Reading nanobody substitutions against a STAS domain-containing protein

The target is a STAS domain-containing protein from Paracoccaceae.

Target sequence: MPDTVDFDLPERVSVTGENTLLPFLRQNPDVPLDISALRLRRFDTPLVQLLLAAAADRRARGLRLRVTRLSTDQAAELAALGVTPDLLETEVQE

Starting nanobody, numbered sequentially along the chain: EVQLVESGGGLVQAGGSLRLSCVASGITVKDSVLAWYRQPPGNERDWVATIMNDTTLYADSVKGRFTVSRDNAKNTLYLQMNSLEPEDTATYYCWDLENNIWGQGTLVTVSS

Predicted complex (target, then binder):
Amino acid sequence: MPDTVDFDLPERVSVTGENTLLPFLRQNPDVPLDISALRLRRFDTPLVQLLLAAAADRRARGLRLRVTRLSTDQAAELAALGVTPDLLETEVQE
Amino acid sequence: EVQLVESGGGLVQAGGSLRLSCVASGITVKDSVLAWYRQPPGNERDWVATIMNDTTLYADSVKGRFTVSRDNAKNTLYLQMNSLEPEDTATYYCWDLENNIWGQGTLVTVSS
Repeated sequence: MPDTVDFDLPERVSVTGENTLLPFLRQNPDVPLDISALRLRRFDTPLVQLLLAAAADRRARGLRLRVTRLSTDQAAELAALGVTPDLLETEVQE
Repeated sequence: EVQLVESGGGLVQAGGSLRLSCVASGITVKDSVLAWYRQPPGNERDWVATIMNDTTLYADSVKGRFTVSRDNAKNTLYLQMNSLEPEDTATYYCWDLENNIWGQGTLVTVSS
């Protein structure tokens, strides 16, 4: 089983020109991913939708993608946006 | 230069269907992460659907009614919209996530 690859979301994820998440996903197509939210300030709609699409794409190929090191406030933010555990696996860090 | 051009919008009665097109240049639709968004009058853009590789995701409000597809030979992304409701009235945009390029939009009006 291939080792999980980690990616650290920056404090702000812009979908304009400086989005590093999509290139990372393309460079790591066949490995399980842990995507850390430790430094992230806010989940905006474009970021959430990219994460959901990436998770669904990997799940269809038997690969894990989860968002890790969430605060409880961040988990509540995702829930308020309609993100359920079956759509996006998460791990809260206390 | 990346360009996205939407078309196929128009006036349709509730319960009707429309197929929107997004013709791309400067990118290859097959290899791109693309999305459909819509902007209802007086509101912000709402996510409709995303296609990545062979995976499509839909907003709950459109699941079962809308279908995204591609025609790679025409470098075109489609949105098939069925069982349209007045709440689907909006300007529809396609979006290239990687290059952050939006089309000009195509207006869909659903009358009761």

All structures and binding outcomes here are computer predictions, not measurements.

1. Does S32->R + E98->D strengthen or weaken the complex? It is predicted to strengthen it, and this variant becomes the parent. In the binder's CDR3, the shorter D98 keeps the contact with target L22 and the salt bridge to target R26. In CDR1, S32 only grazed R26, and R32 now puts a like charge near it. These contacts do not explain the gain.

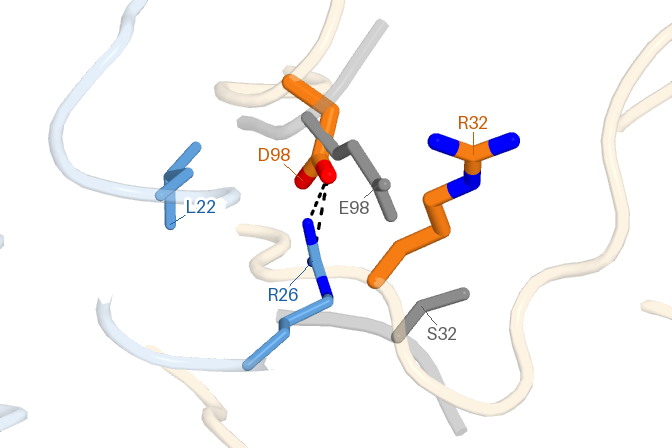
E98->D and S32->R near target L22 and R26, with old side chains gray, new ones orange and target residues blue. In every panel, a dashed line is a polar contact in that particular model; the text counts only contacts that most of the models share.

2. What does D98->W + N99->E do to target engagement? It probably weakens it greatly, and the model finds no reliable placement for the binder. Tryptophan cannot keep the salt bridge from D98 to target R26, a possible cause. N99 had only brushed target T16.

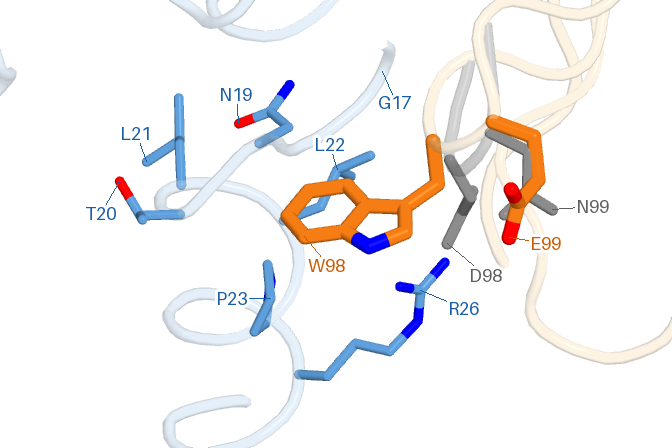
D98->W and N99->E, overlaid on the parent's pose, near target L22, P23 and R26.

3. Does V33->L + N99->E outperform the parent? No, it is predicted to do far worse, with no dependable pose. Binder V33, in CDR1, lay at the fringe of target L22 and R26, and N99 was also peripheral, so the old contacts say little about why.

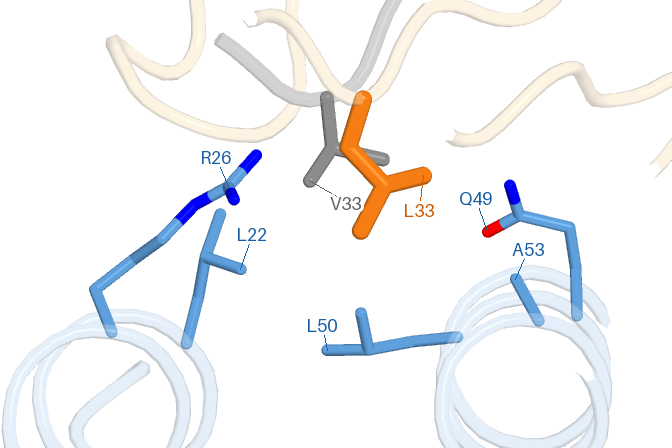
V33->L amid target L22, R26, L50 and A53.

4. Is R32->Y + V33->I + L57->I + W95->R a better binder than the parent? It is predicted to be much poorer, and its placement is uncertain. Binder L57 lay against target L52 and A53, and W95 against target P46. Replacing that ring with a charge may be costly, but four simultaneous substitutions obscure the cause.

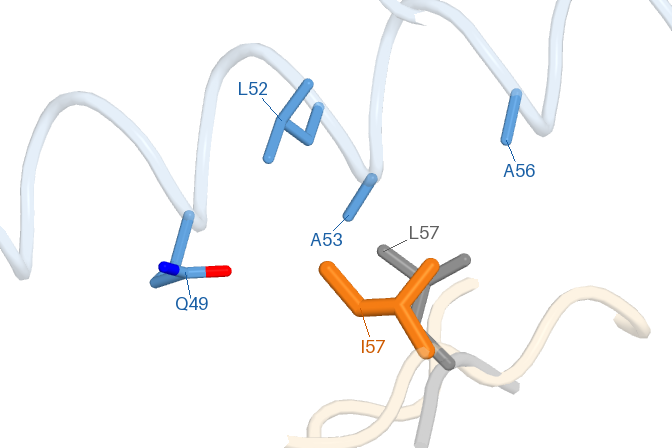
L57->I beside target Q49, L52, A53 and A56.

5. Does D54->E + D98->W reduce affinity? Yes, predicted affinity falls, and no clear pose emerges. Binder D54, in CDR2, had no lasting target contact, so suspicion falls on removing the acid that pairs with target R26.

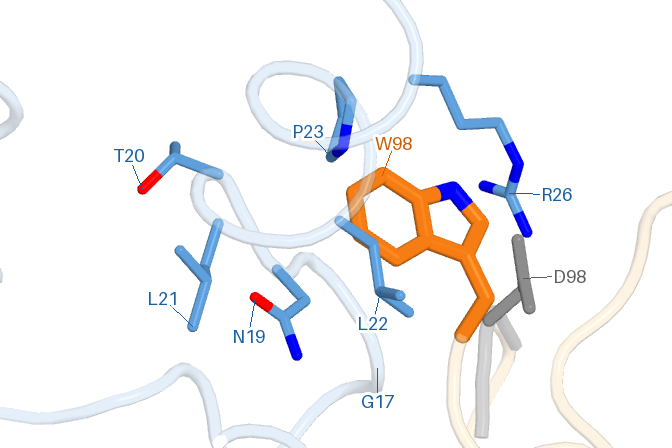
D98->W, overlaid on the parent's pose, near target L22, P23 and R26.

6. Does V33->L + D98->W make the complex stronger or weaker? Much weaker, in a prediction that leaves the pose unresolved. Both binder side chains grow near target L22 and R26, and no new acid stands in for D98.

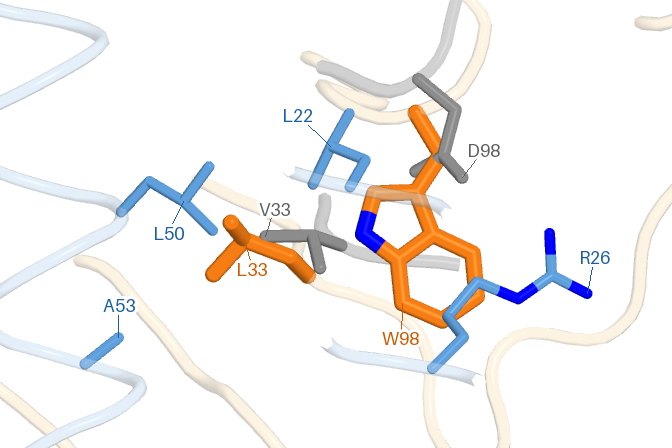
D98->W and V33->L near target L22, R26, L50 and A53.

7. How does D54->E + L57->I affect engagement? It probably strengthens it greatly, and this variant becomes the parent. Binder E54 still makes no steady contact. Also in CDR2, I57 keeps target L52 and A53 and reaches Q49, while binder T50 gains a hydrogen bond to Q49 and contacts with Q49 and A53. Isoleucine's branching may seat the loop better on this helix, though neither substitution is tested alone.

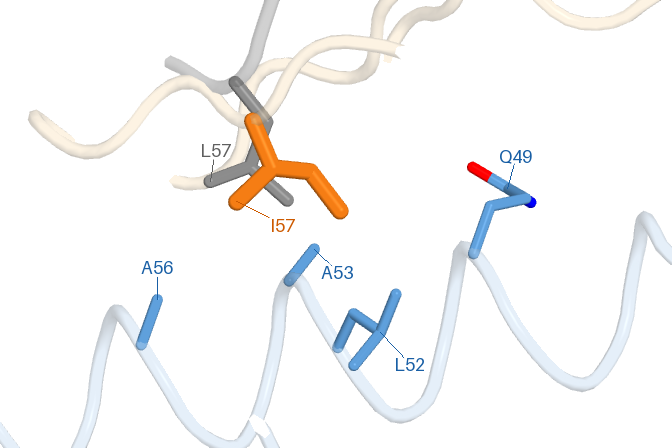
L57->I beside target Q49, L52, A53 and A56.

8. Does D98->W + N99->E beat the new parent? No, it is predicted to fall far short, without a trustworthy pose. Binder D98 again gives up its hold on target L22 and R26, and an acid at the previously unengaged position 99 does not appear to compensate here.

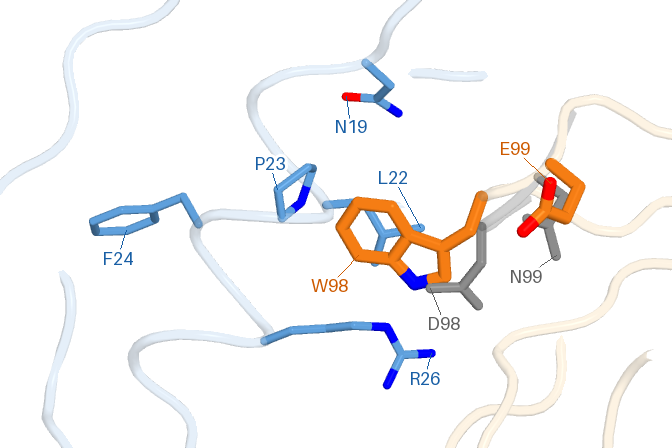
D98->W and N99->E, overlaid on the parent's pose, near target L22, F24 and R26.

9. Would you expect R32->K + T50->R + T55->S + N100->R to bind better than the parent? The prediction is far poorer binding, with no settled pose. Binder T50 bonded to target Q49, T55 rested on A56 and D57, and N100 touched T16. Arginine may be too long for the snug site at 50, and K32 remains positive near target R26.

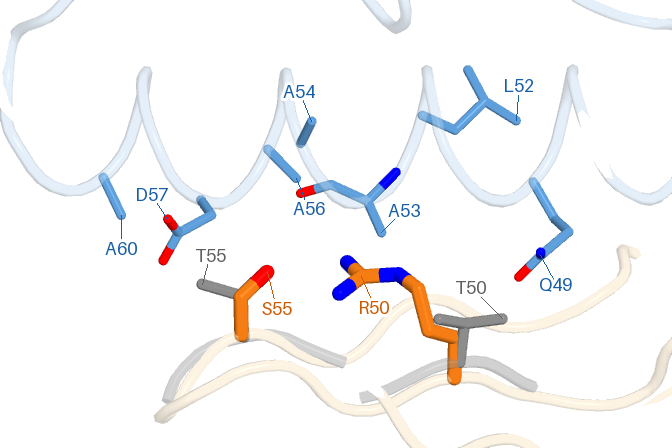
T50->R and T55->S, overlaid on the parent's pose, near target Q49, A53, A56 and D57.

10. Does D31->P + T55->I + L97->Y + D98->P lower affinity? Yes, sharply in the prediction, and the binder cannot be placed reliably. Binder D31 held target R26 through a backbone hydrogen bond, and D98 held it through a salt bridge. Prolines could distort both loops, while the bulkier residues at 55 and 97 might crowd target D57 and L50.

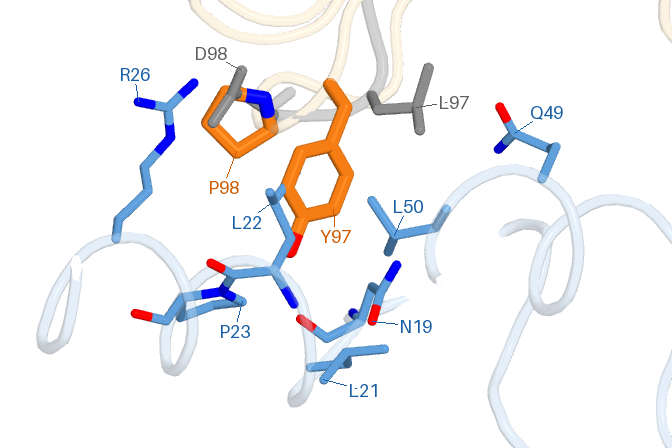
L97->Y and D98->P, overlaid on the parent's pose, near target L22, R26 and L50.

11. Does R32->S + V33->L + D98->W + N99->E strengthen or weaken the complex? It is predicted to strengthen it greatly, and this variant becomes the parent. Binder W98 lies across target L22, L25 and R26, E99 takes over the salt bridge to R26, and S32 removes the like charge nearby. L33 only skims target L22 and L50. Binder W47 gains a hydrogen bond to Q49 and W95 shifts from P46 to T16, while D31 loses its bond to R26 and T50 some packing with Q49. The same CDR3 pair fared badly in step 8, so it seems to need S32, L33 or both.

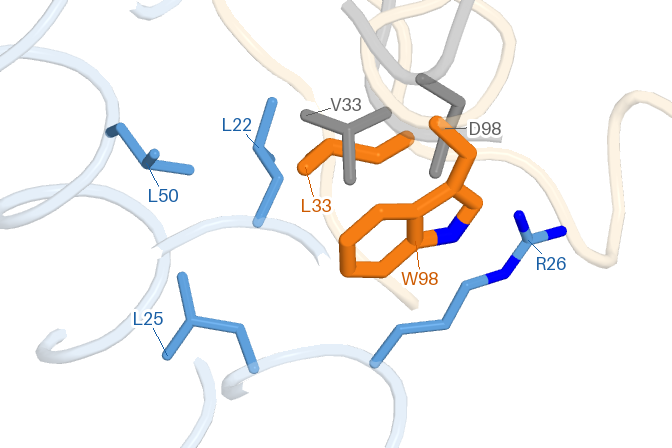
D98->W and V33->L near target L22, L25, R26 and L50.

12. What follows for engagement from A35->W + I57->L? Probably a large loss. Binder L57 touches target L52 and A53 just as I57 did. A35 scarcely reached target Q49, whereas W35 presses against P46, Q49 and L50. Binder W47 and T50 both lose their hydrogen bonds to Q49, suggesting that the added bulk disrupts this polar anchor.

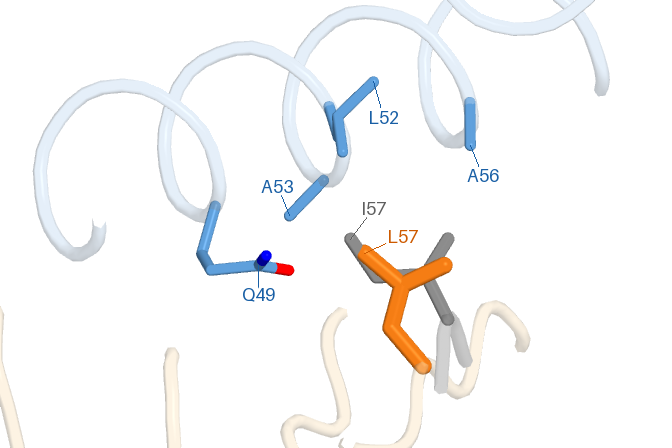
I57->L beside target Q49, L52, A53 and A56.

13. Does T55->L + W98->Q outperform the parent? No, it is predicted to be far worse, and the pose is uncertain. Glutamine lacks the broad ring that binder W98 laid over target L22, L25 and R26. Leucine also brings more nonpolar bulk than T55 did beside target A56 and the charged D57.

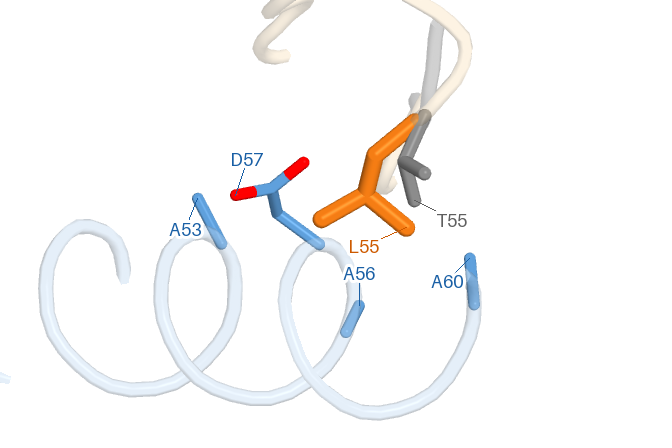
T55->L, overlaid on the parent's pose, near target A53, A56, D57 and A60.

14. Could T55->E + E99->W be a better binder than the parent? It is predicted to be much poorer, with no reliable pose. Binder E55 would put an acid next to target D57, and W99 cannot form the salt bridge to target R26. Either could account for the drop.

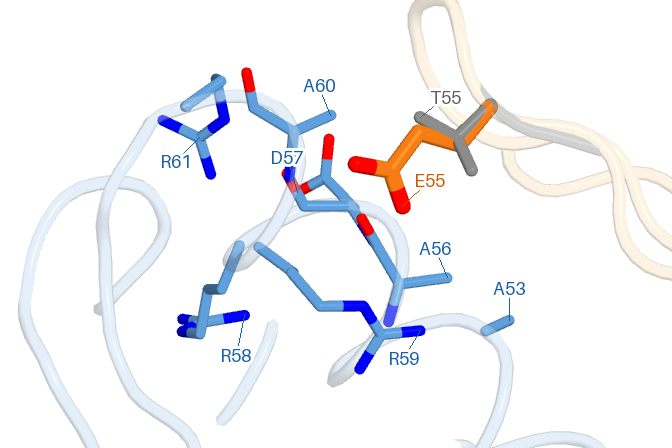
T55->E, overlaid on the parent's pose, near target A56, D57 and R61.

15. Does T50->A + N53->T + L97->I + N100->Y reduce affinity? Yes, predicted affinity drops steeply, and the binder shifts. A50 cannot hydrogen bond to target Q49, binder W47 loses Q49 too, and T53 leaves target D57 for L87. I97 moves from target L22 to V15, Q49 and L50, while Y100 keeps the bond to the T16 backbone and adds L22. The new packing apparently cannot replace the lost polar anchors.

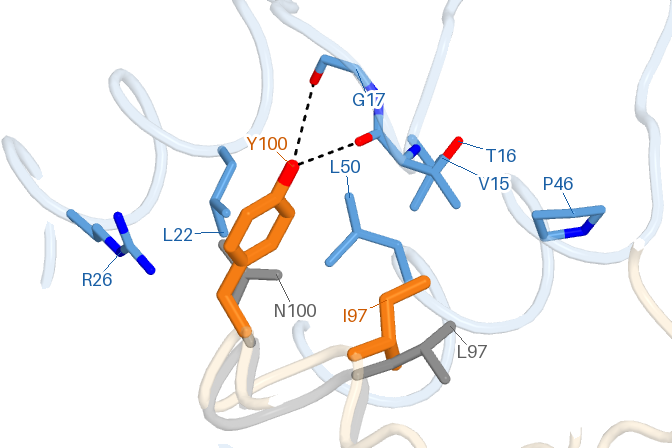
L97->I and N100->Y, with the parent overlaid on the new pose, near target V15, T16, L22 and L50.

16. Is the complex stronger or weaker with T50->S + W95->I? It is predicted to be far weaker. Binder T50 engaged target Q49 and A53, and W95 covered V15 and T16, but neither smaller replacement keeps a steady contact. The hydrogen bonds from binder W47 and N100 also vanish, although Y37 and W102 reach target T16 and W98 gains a backbone bond to R26. A hydroxyl alone may not suffice at 50.

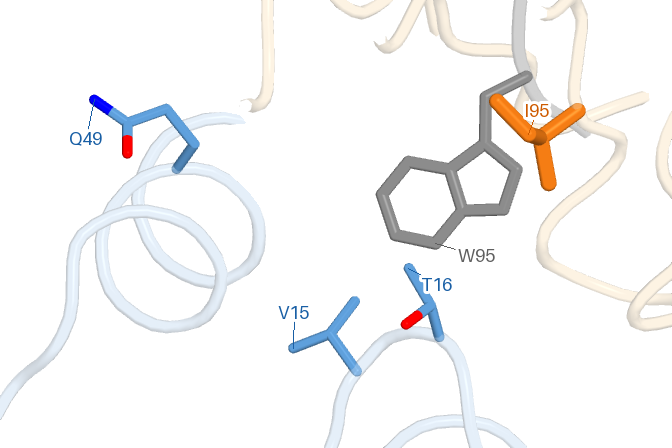
W95->I near target V15, T16 and Q49.

17. What happens to engagement with T50->D + M52->E + T55->F + W98->Y? It probably weakens greatly, and no credible pose remains. Binder M52 lay along target A53, A54 and D57, so two new CDR2 acids would face a helix that offers alanines and a like charge. F55 is much bulkier than threonine, and Y98 has a smaller ring to cover target L22 and L25.

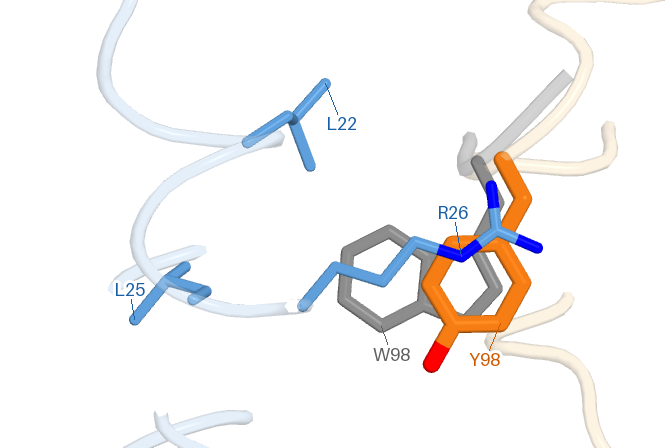
W98->Y, overlaid on the parent's pose, near target L22, L25 and R26.

18. Does T50->N + N53->T + L97->F + E99->Q improve on the parent? No, it is predicted to do much worse, with an unresolved pose. The substitutions alter the binder's hydrogen bond partners for target Q49 and D57, enlarge the residue against L22 and neutralize the partner of R26. No single one can be blamed.

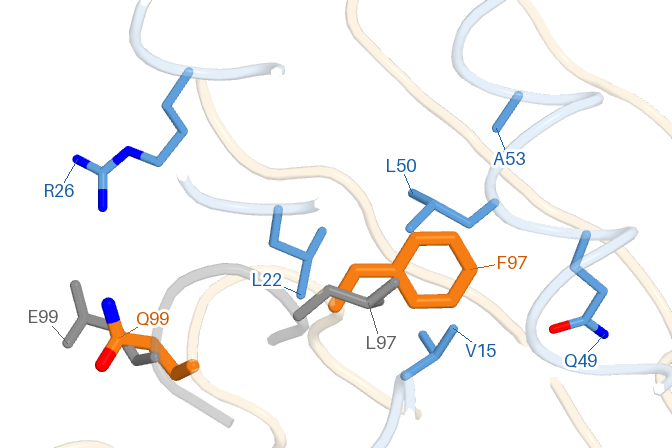
L97->F and E99->Q near target L22, R26, Q49 and L50.

19. Is I57->L + W98->Q the better binder compared with the parent? No, it is predicted to be far poorer, again without a dependable pose. Leucine could still touch target L52 and A53 in step 12, so the loss of the binder's W98 ring, shared with step 13, is the likelier cause.

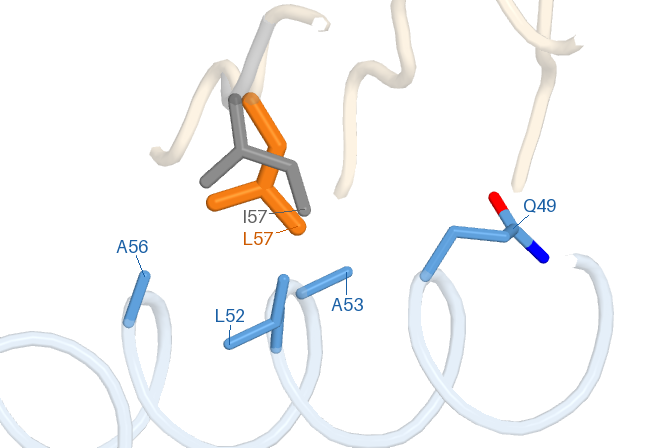
I57->L, overlaid on the parent's pose, beside target Q49, L52, A53 and A56.

The best design is the one from step 11, predicted to bind far better than the start. It carries V33->L + D54->E + L57->I + E98->W + N99->E, with position 32 back to serine.

Final sequence: EVQLVESGGGLVQAGGSLRLSCVASGITVKDSLLAWYRQPPGNERDWVATIMNETTIYADSVKGRFTVSRDNAKNTLYLQMNSLEPEDTATYYCWDLWENIWGQGTLVTVSS

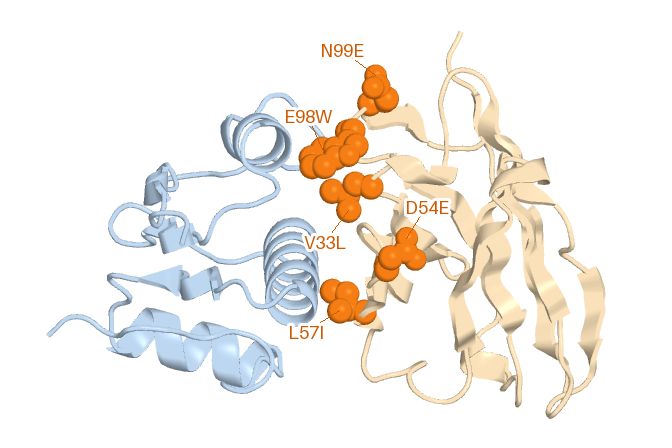
The final complex, with the target pale blue, the binder pale orange and side chains that differ from the start as orange spheres.

Against this target, the predictions favor a binder that holds two neighboring surfaces. Along the target helix from Q49 to D57, they favor hydrogen bonds to Q49 from binder W47 and T50, and to D57 from N53. Moderately sized M52, T55 and I57 cover the stretch between target L52 and D57.

At target L22, L25 and R26, they favor the large ring of binder W98 with the acid E99 beside it, a pair that helped only alongside S32 and L33. Binder L97 adds contact with L22, while W95 and N100 hold the target's V15 and T16 loop through packing and a backbone hydrogen bond.

The predictions disfavor bulk at binder position 35, acids facing target D57, smaller residues at 95 or in place of W98, replacing T50, and leaving target R26 without an acidic partner. All these inferences come from combined substitutions, so each position's own share remains uncertain.